The target was dihydrofolate reductase, the enzyme that reduces dihydrofolate to tetrahydrofolate.

Its sequence: MRKVLFAMNTSIDGCYDHTFAAPDAELMYYFTDLMKETGVIVYGRKTYELMVPFWPDLAKSKDGSPEDVAFAEAMTPIPKIVLSRTLATADARIVREDPEGLIRELKQQPGQTIALSSTTLLPQMLNAGLIDELRLVVHPVLIGDGQHLFNQLEVKTNFDLAGTRQFKSGVIALHYQKK

The starting binder, a nanobody: QVQLQESGGGLVQPGSSLRLSCAASGFDFKSEFMHWVRQAPGKGPEWVSIIGLSGKYKNYATSVKGRFSISRDNPSKTLYLQMNSLRPEDSAVYYCARGSAFFLPFGNFGGLFAYRGQGTQVTVSS

This is the structural model for those sequences.
Amino acid sequence: MRKVLFAMNTSIDGCYDHTFAAPDAELMYYFTDLMKETGVIVYGRKTYELMVPFWPDLAKSKDGSPEDVAFAEAMTPIPKIVLSRTLATADARIVREDPEGLIRELKQQPGQTIALSSTTLLPQMLNAGLIDELRLVVHPVLIGDGQHLFNQLEVKTNFDLAGTRQFKSGVIALHYQKK
Amino acid sequence: QVQLQESGGGLVQPGSSLRLSCAASGFDFKSEFMHWVRQAPGKGPEWVSIIGLSGKYKNYATSVKGRFSISRDNPSKTLYLQMNSLRPEDSAVYYCARGSAFFLPFGNFGGLFAYRGQGTQVTVSS
Repeated sequence: MRKVLFAMNTSIDGCYDHTFAAPDAELMYYFTDLMKETGVIVYGRKTYELMVPFWPDLAKSKDGSPEDVAFAEAMTPIPKIVLSRTLATADARIVREDPEGLIRELKQQPGQTIALSSTTLLPQMLNAGLIDELRLVVHPVLIGDGQHLFNQLEVKTNFDLAGTRQFKSGVIALHYQKK
Repeated sequence: QVQLQESGGGLVQPGSSLRLSCAASGFDFKSEFMHWVRQAPGKGPEWVSIIGLSGKYKNYATSVKGRFSISRDNPSKTLYLQMNSLRPEDSAVYYCARGSAFFLPFGNFGGLFAYRGQGTQVTVSS
């Protein structure tokens, strides 16, 4: 059964919408390696509109650093699904209803990891028990006042630590797997 | 150490043009993506434009496409935004920013603000 991964940059106190340092090469290659293990990306509309117009075009132009181009090249061939009721067209499969049904369908198929790329859908998917892995990339900053990643959880979910990685910048990547 | 300084804003009438500049220092300018971001009073930050390392790659938010033009001069470490056909809804503080924050799974707009300057005010009113 395919695993569902959610990965996110956060502050120490779990804030995700605030300013972080721009990623360095080490962090870019970390995310590049994640993309190489990913068989499908499930976007919300907002993230789709930010990522898909830019990264594939960068892979073509190669008008970026080696690490930016590496990420663009790893990400571009991955099949993409966008969950949106309102998006008219996309260079991806558009799914307009039943996001949990979509994720359950994908989990039944063979293939590499399903990456969920939506903070809006994260609480729903966690509460439904559909998130198998978390990768939290913790930046060494406290924010206090911002959007917190896990505020809307209704169900306690336990995870095992699968790994850690410390970056030279002081960023720590935490890898958790659902029990 | 990293410094970004925006300039060229002002108070103009609708339909006017402005050219914003961003002077950069303290980092390898030619090795970074550069962005323009804007923030209107009472609103969250809005991404405006991105330019690749050599300037070949450019892209724009749909709200400004066809009216704004991003460019860079790597020898002088300067980023530009040519703004034509300005509208009242373009009124905001404009920031230049460095980095490729859009690669993250959720499109972290806050990351762009981490490497911004002080901003330059653009006000479009009749």

The site on the target included strand residues such as Ala7 and Ser117, a loop running from Tyr16 to Pro23, helices bearing Phe31, Leu50 and Phe54, and another loop carrying Asp63. The nanobody met it mainly through its CDR2 and CDR3 loops. Residues are numbered sequentially along each chain, not by an antibody scheme. All structures and binding outcomes here were computed, and none was measured. Each step changed the best design so far, the parent, which was replaced only when a variant improved on it.

The first step was G111F, in CDR3, and the variant was predicted to perform on par with the parent. Gly111 had only grazed the target's His18, Thr19 and Phe20, and phenylalanine merely brushed the first two. The added ring apparently found nowhere to settle, and glycine stayed.

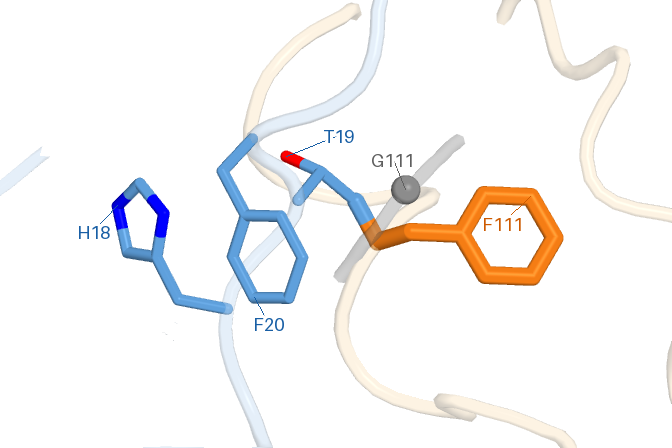
G111F beside target His18, Thr19 and Phe20, with the old residue in gray, the new in orange and the target in blue. Dashes in these pictures mark polar contacts in a single prediction; the text follows the consensus of the predictions, so the two can differ.

F102M, also in CDR3, produced tighter modelled binding than the parent. Phe102 had rested on target Leu50 and made a backbone hydrogen bond to Trp55, whereas methionine held no steady contact. Meanwhile, binder Phe106 traded its packing on target Ser117 for Phe31. A flexible side chain may have let the loop sit better, though the contacts left the gain largely unexplained. The swap was kept.

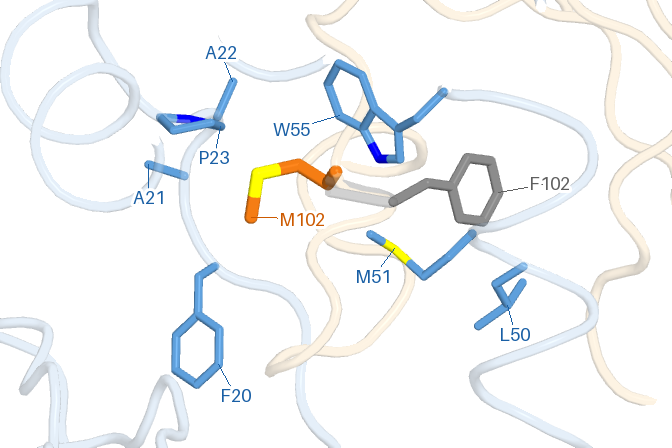
F102M with target residues including Phe20, Pro23, Leu50 and Trp55.

Next came Y57S, in CDR2, which was probably a stronger binder than the parent, according to the model. Tyrosine had lain against target Phe54, Asp57 and Asp63. Serine kept the Phe54 contact and a backbone hydrogen bond to Asp63, and added hydrogen bonds to target Asp57 and Ser61. Nearby, binder Asn59 gained bonds to the backbone of target Glu49 and Leu50, and framework Trp47 reached that same leucine. A small polar residue seemed to let this face fit more closely, and Ser57 was carried forward.

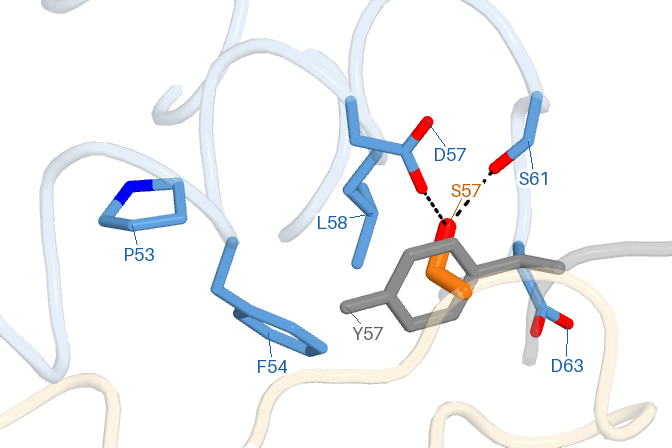
Y57S among target Phe54, Asp57, Ser61 and Asp63.

With A114E in CDR3, the nanobody was expected to bind about as well as the parent. Alanine and glutamate both leaned on target Thr19, and the new charge found no evident partner. The parent was unchanged.

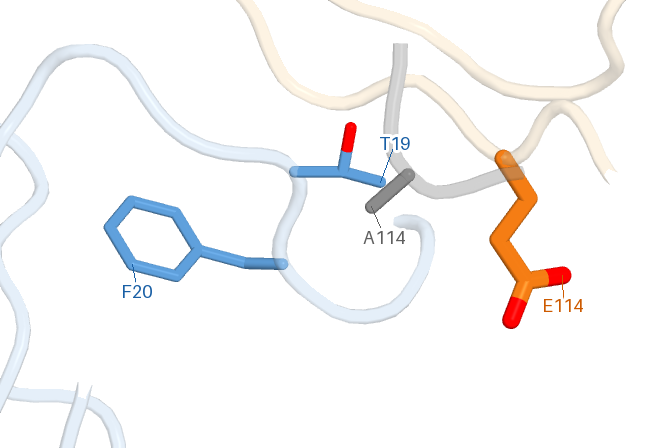
A114E near target Thr19 and Phe20, with the old binder laid onto the new pose.

The next step tried S57E, S100P and N108D together, and predicted binding dropped sharply. Glutamate still bonded to target Ser61, but brought a negative charge close to Asp63, and binder Leu53 and Gly55 lost their backbone bonds to that aspartate. In CDR3, proline gave up Ser100's contact with target Pro23, while position 108 exchanged packing on Tyr16 for a hydrogen bond to Thr119. Charge repulsion was a plausible cause, but the swaps were not tested separately. All were discarded.

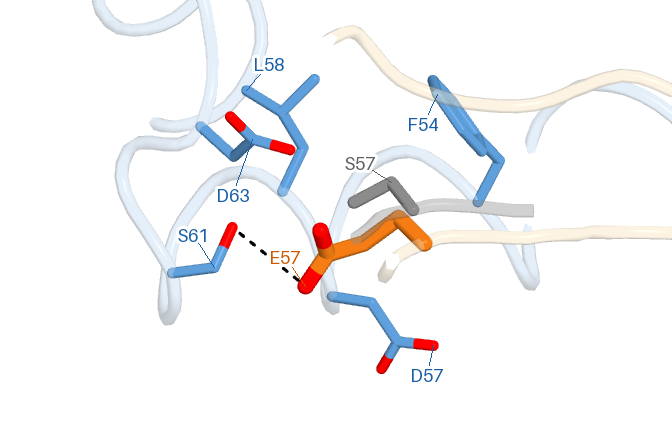
S57E with target Phe54, Asp57, Leu58, Ser61 and Asp63.

With S57M, modelled engagement with the target likely faded relative to the parent. Methionine touched target Phe54, Asp57, Ser61 and Asp63, but could not reproduce serine's side-chain hydrogen bonds. Binder Asn59 switched from the backbone of target Glu49 and Leu50 to Asp57, and binder Thr62 lost its bond to Glu49. Broader packing appeared to be a poor exchange for that polar network, so serine remained.

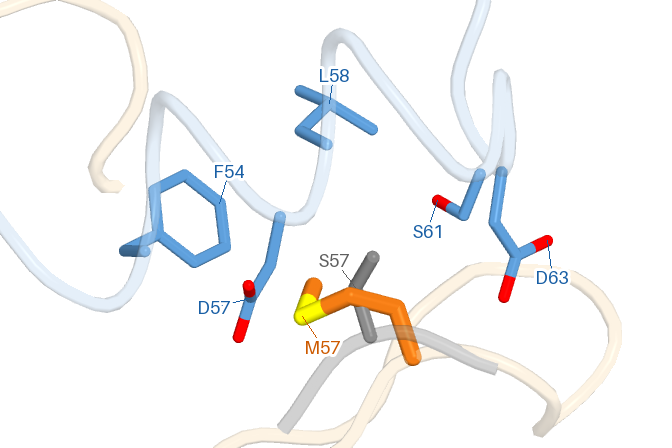
S57M against target Phe54, Asp57, Leu58, Ser61 and Asp63.

The G111A variant performed on a level with the parent in the prediction. Where glycine had skimmed the target loop, alanine sat against Thr19 and made a main-chain hydrogen bond with Asp17. Binder Phe106 and Phe109 also picked up target Met8 and Lys46, respectively. These extra contacts brought no clear benefit, and the swap was left behind.

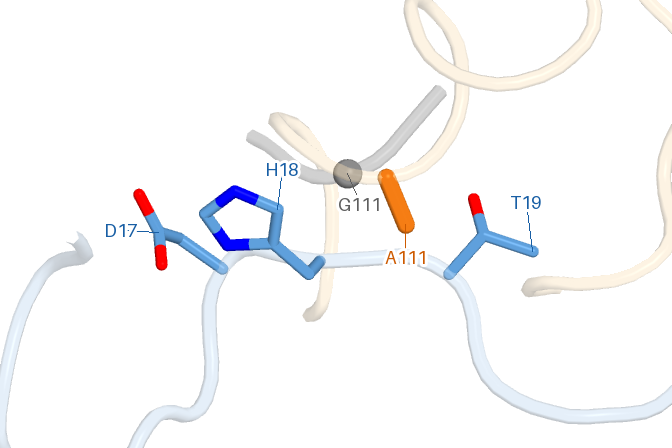
G111A alongside target Asp17, His18 and Thr19.

Combining I50Q, F106L and N108T produced far looser computed binding than the parent. In CDR2, glutamine retained Ile50's contact with target Phe54. Phe106 had nestled among target Ala7, Leu34, Met35 and Ala115, whereas leucine met Phe31 and Met35, and Thr108 lost the packing on Tyr16. Binder Ser57 also let go of target Phe54 and Ser61, and Asn59 lost its bond to Glu49. With both loops disturbed, no single swap could be blamed, and none was kept.

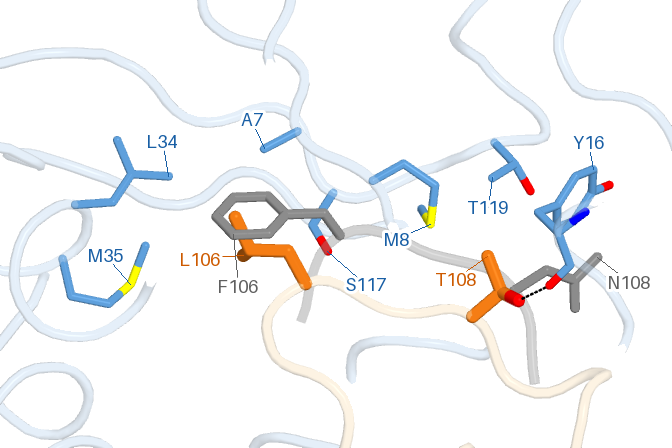
F106L and N108T with target residues including Ala7, Tyr16, Leu34 and Met35.

Versus the parent, F106V was predicted to be about an equally good binder. Valine fell short of the hydrophobic pocket that the ring had occupied, only brushing target Ser117 and Thr119, and binder Pro105 lost contact with target Phe71. Filling that pocket therefore seemed less important than it looked. Phe106 stayed in the parent.

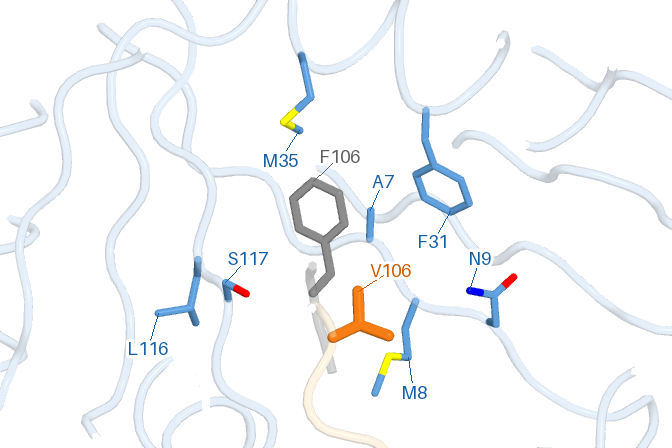
F106V near target Ala7, Phe31, Met35 and Ser117.

With F109V in CDR3, the modelled nanobody plausibly bound the same as the parent. Phenylalanine had packed against target Leu50, which the shorter valine scarcely reached. That contact appeared dispensable, but the swap offered no gain and was not retained.

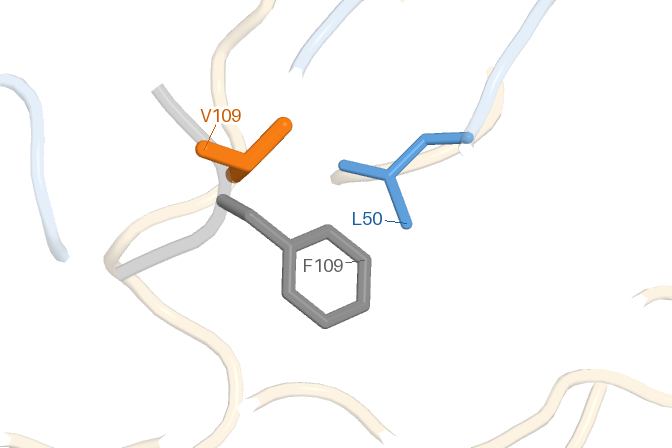
F109V beside target Leu50.

Then G52N and F106Q were tried together, and binding fell steeply in the model. In CDR2, Gly52 had made only glancing contact with target Phe54 and Asp63. Asparagine hydrogen-bonded to Asp63, but binder Leu53 and Gly55 lost their backbone bonds to it. Gln106, a polar residue facing a largely hydrophobic pocket, kept only faint contacts. Either swap could have contributed, although the tolerance of valine at 106 suggested that losing the ring was not the whole explanation. The parent stood.

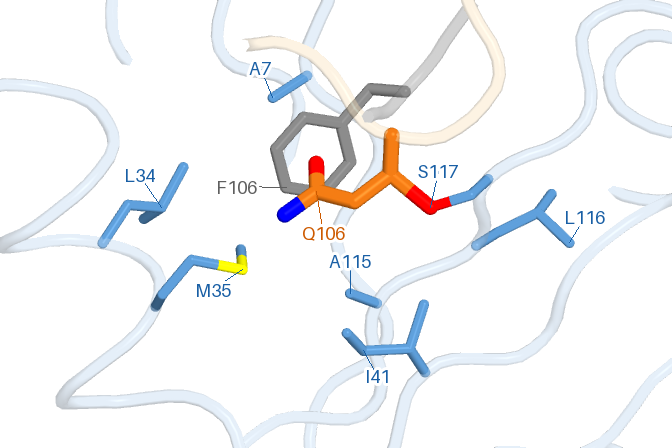
F106Q among target Ala7, Leu34, Met35, Ala115 and Ser117.

With I50R and A101I, predicted engagement likely weakened against the parent. Arginine kept the contact with target Phe54 and bonded to the backbone of Leu50. In CDR3, Ala101 had hardly touched the target, while isoleucine reached Pro23, Met28 and Asp68. Yet binder Ser57 again lost target Phe54 and Ser61, and Asn59 traded its bond to the Glu49 backbone for one to Pro53. Disruption of CDR2 may have outweighed the additions, and the pair was dropped.

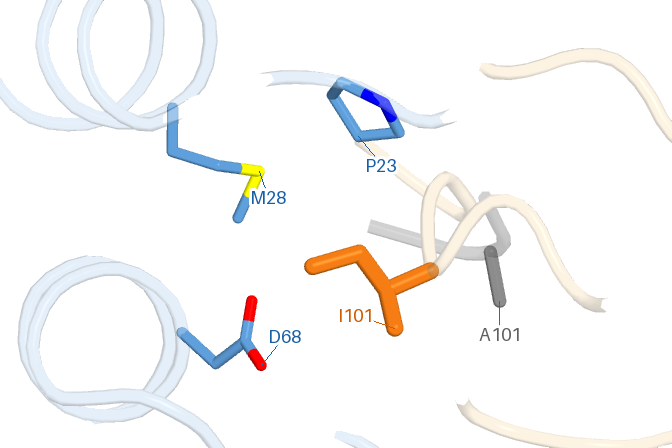
A101I with target Pro23, Met28 and Asp68, the old binder overlaid on the new pose.

The F103W variant, changed in CDR3, was computed to perform much like the parent. Phenylalanine had contacted target Asn9, Pro23, Leu27 and His139, and tryptophan retained only Pro23 and Leu27. Elsewhere, binder Phe109 gained target Lys46 and Thr47, and Gly111 bonded to the backbone of Asp17. Gains and losses may have cancelled, and Phe103 remained.

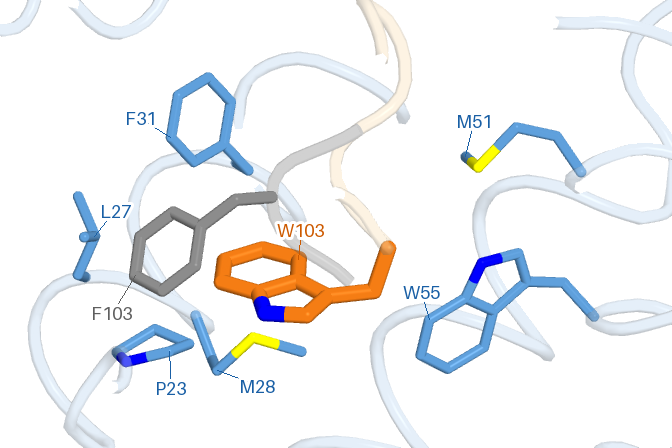
F103W near target Pro23, Leu27, Phe31 and Trp55, with the old binder laid onto the new pose.

G52S with L104I produced tighter predicted binding than the parent. Serine turned glycine's light touch on target Phe54 and Asp63 into packing and added a hydrogen bond to Asp63, although binder Ser57 lost its backbone bond there. In CDR3, Leu104 had only skirted target Thr47, Met51 and Ser117, while isoleucine settled against Phe71. The small hydroxyl, the reshaped hydrophobic side chain or both may have helped, and both went forward.

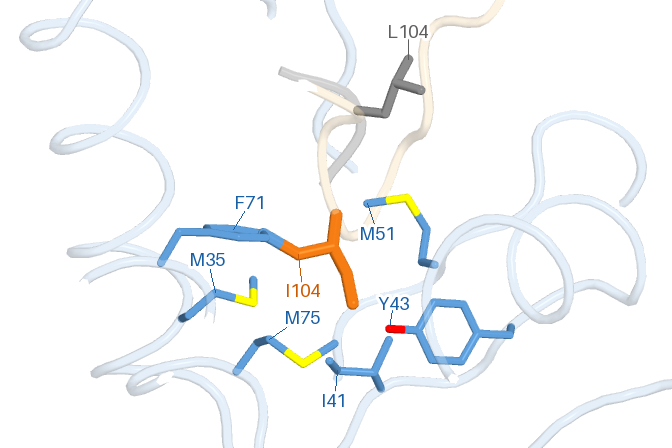
L104I near target Met35, Met51 and Phe71, the old binder overlaid on the new pose.

Versus that parent, the variant with K56N, G99D and P105A was probably the stronger binder, as modelled. Asn56 preserved lysine's packing and backbone bond to target Asp63. Asp99 just grazed target Ala22, where glycine had made no lasting contact. Pro105 had touched target Met35 and made a backbone bond to Ser117, whereas alanine lay against Phe31. Binder Met102, Phe103 and Ile104 gained target Phe20, Leu50 and Phe31, respectively, while Phe103 left Asn9. Removing proline may have let CDR3 repack, but its share could not be isolated. All three swaps were kept.

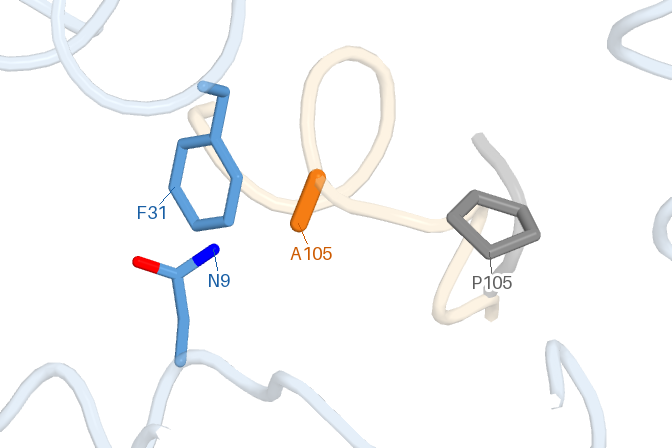
P105A beside target Asn9 and Phe31, with the old binder laid onto the new pose.

That made the best design overall, predicted to bind far better than the start through a confidently modelled interface. It carried G52S, K56N, Y57S, G99D, F102M, L104I and P105A.

Its sequence: QVQLQESGGGLVQPGSSLRLSCAASGFDFKSEFMHWVRQAPGKGPEWVSIISLSGNSKNYATSVKGRFSISRDNPSKTLYLQMNSLRPEDSAVYYCARDSAMFIAFGNFGGLFAYRGQGTQVTVSS

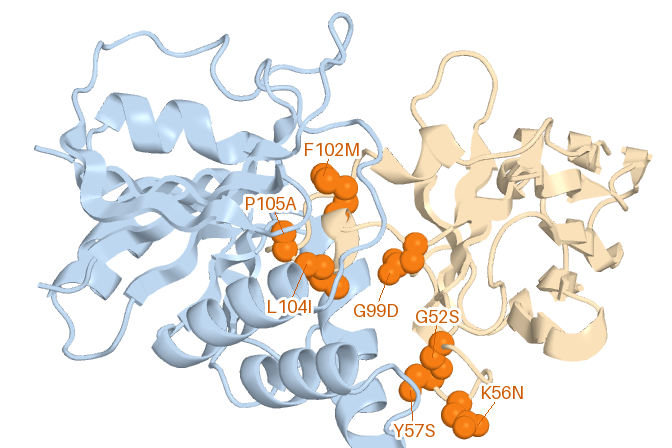
The whole final complex, with the target in pale blue, the binder in pale orange and side chains that differ from the start as orange spheres.

So what did this target want? The predictions favored a CDR2 that surrounded target Asp63 with hydrogen bonds, from the small hydroxyls of Ser52 and Ser54 and the backbone of positions 54 to 56. At binder position 57, serine, bonding to target Asp57 and Ser61, was preferred over tyrosine or methionine. Binder Phe33 and Ile50 supplied hydrophobic cover for target Phe54, while the amide of Asn59 held the neighbouring helix backbone.

In CDR3, the predictions favored methionine over phenylalanine at 102, within a nonpolar stretch whose Ile104 and Ala105 met target Phe31. Bulk alone earned little, since larger residues at 103, 111 and 114 and valine at 106 or 109 made no clear difference. The things to avoid, inferred mostly from combined swaps, were a negative charge beside target Asp63, possibly a polar residue at 106 or a long polar one at 50, and above all any disruption of CDR2's hydrogen bonds around Gly55, Ser57 and Asn59, some of which were lost in every predicted setback.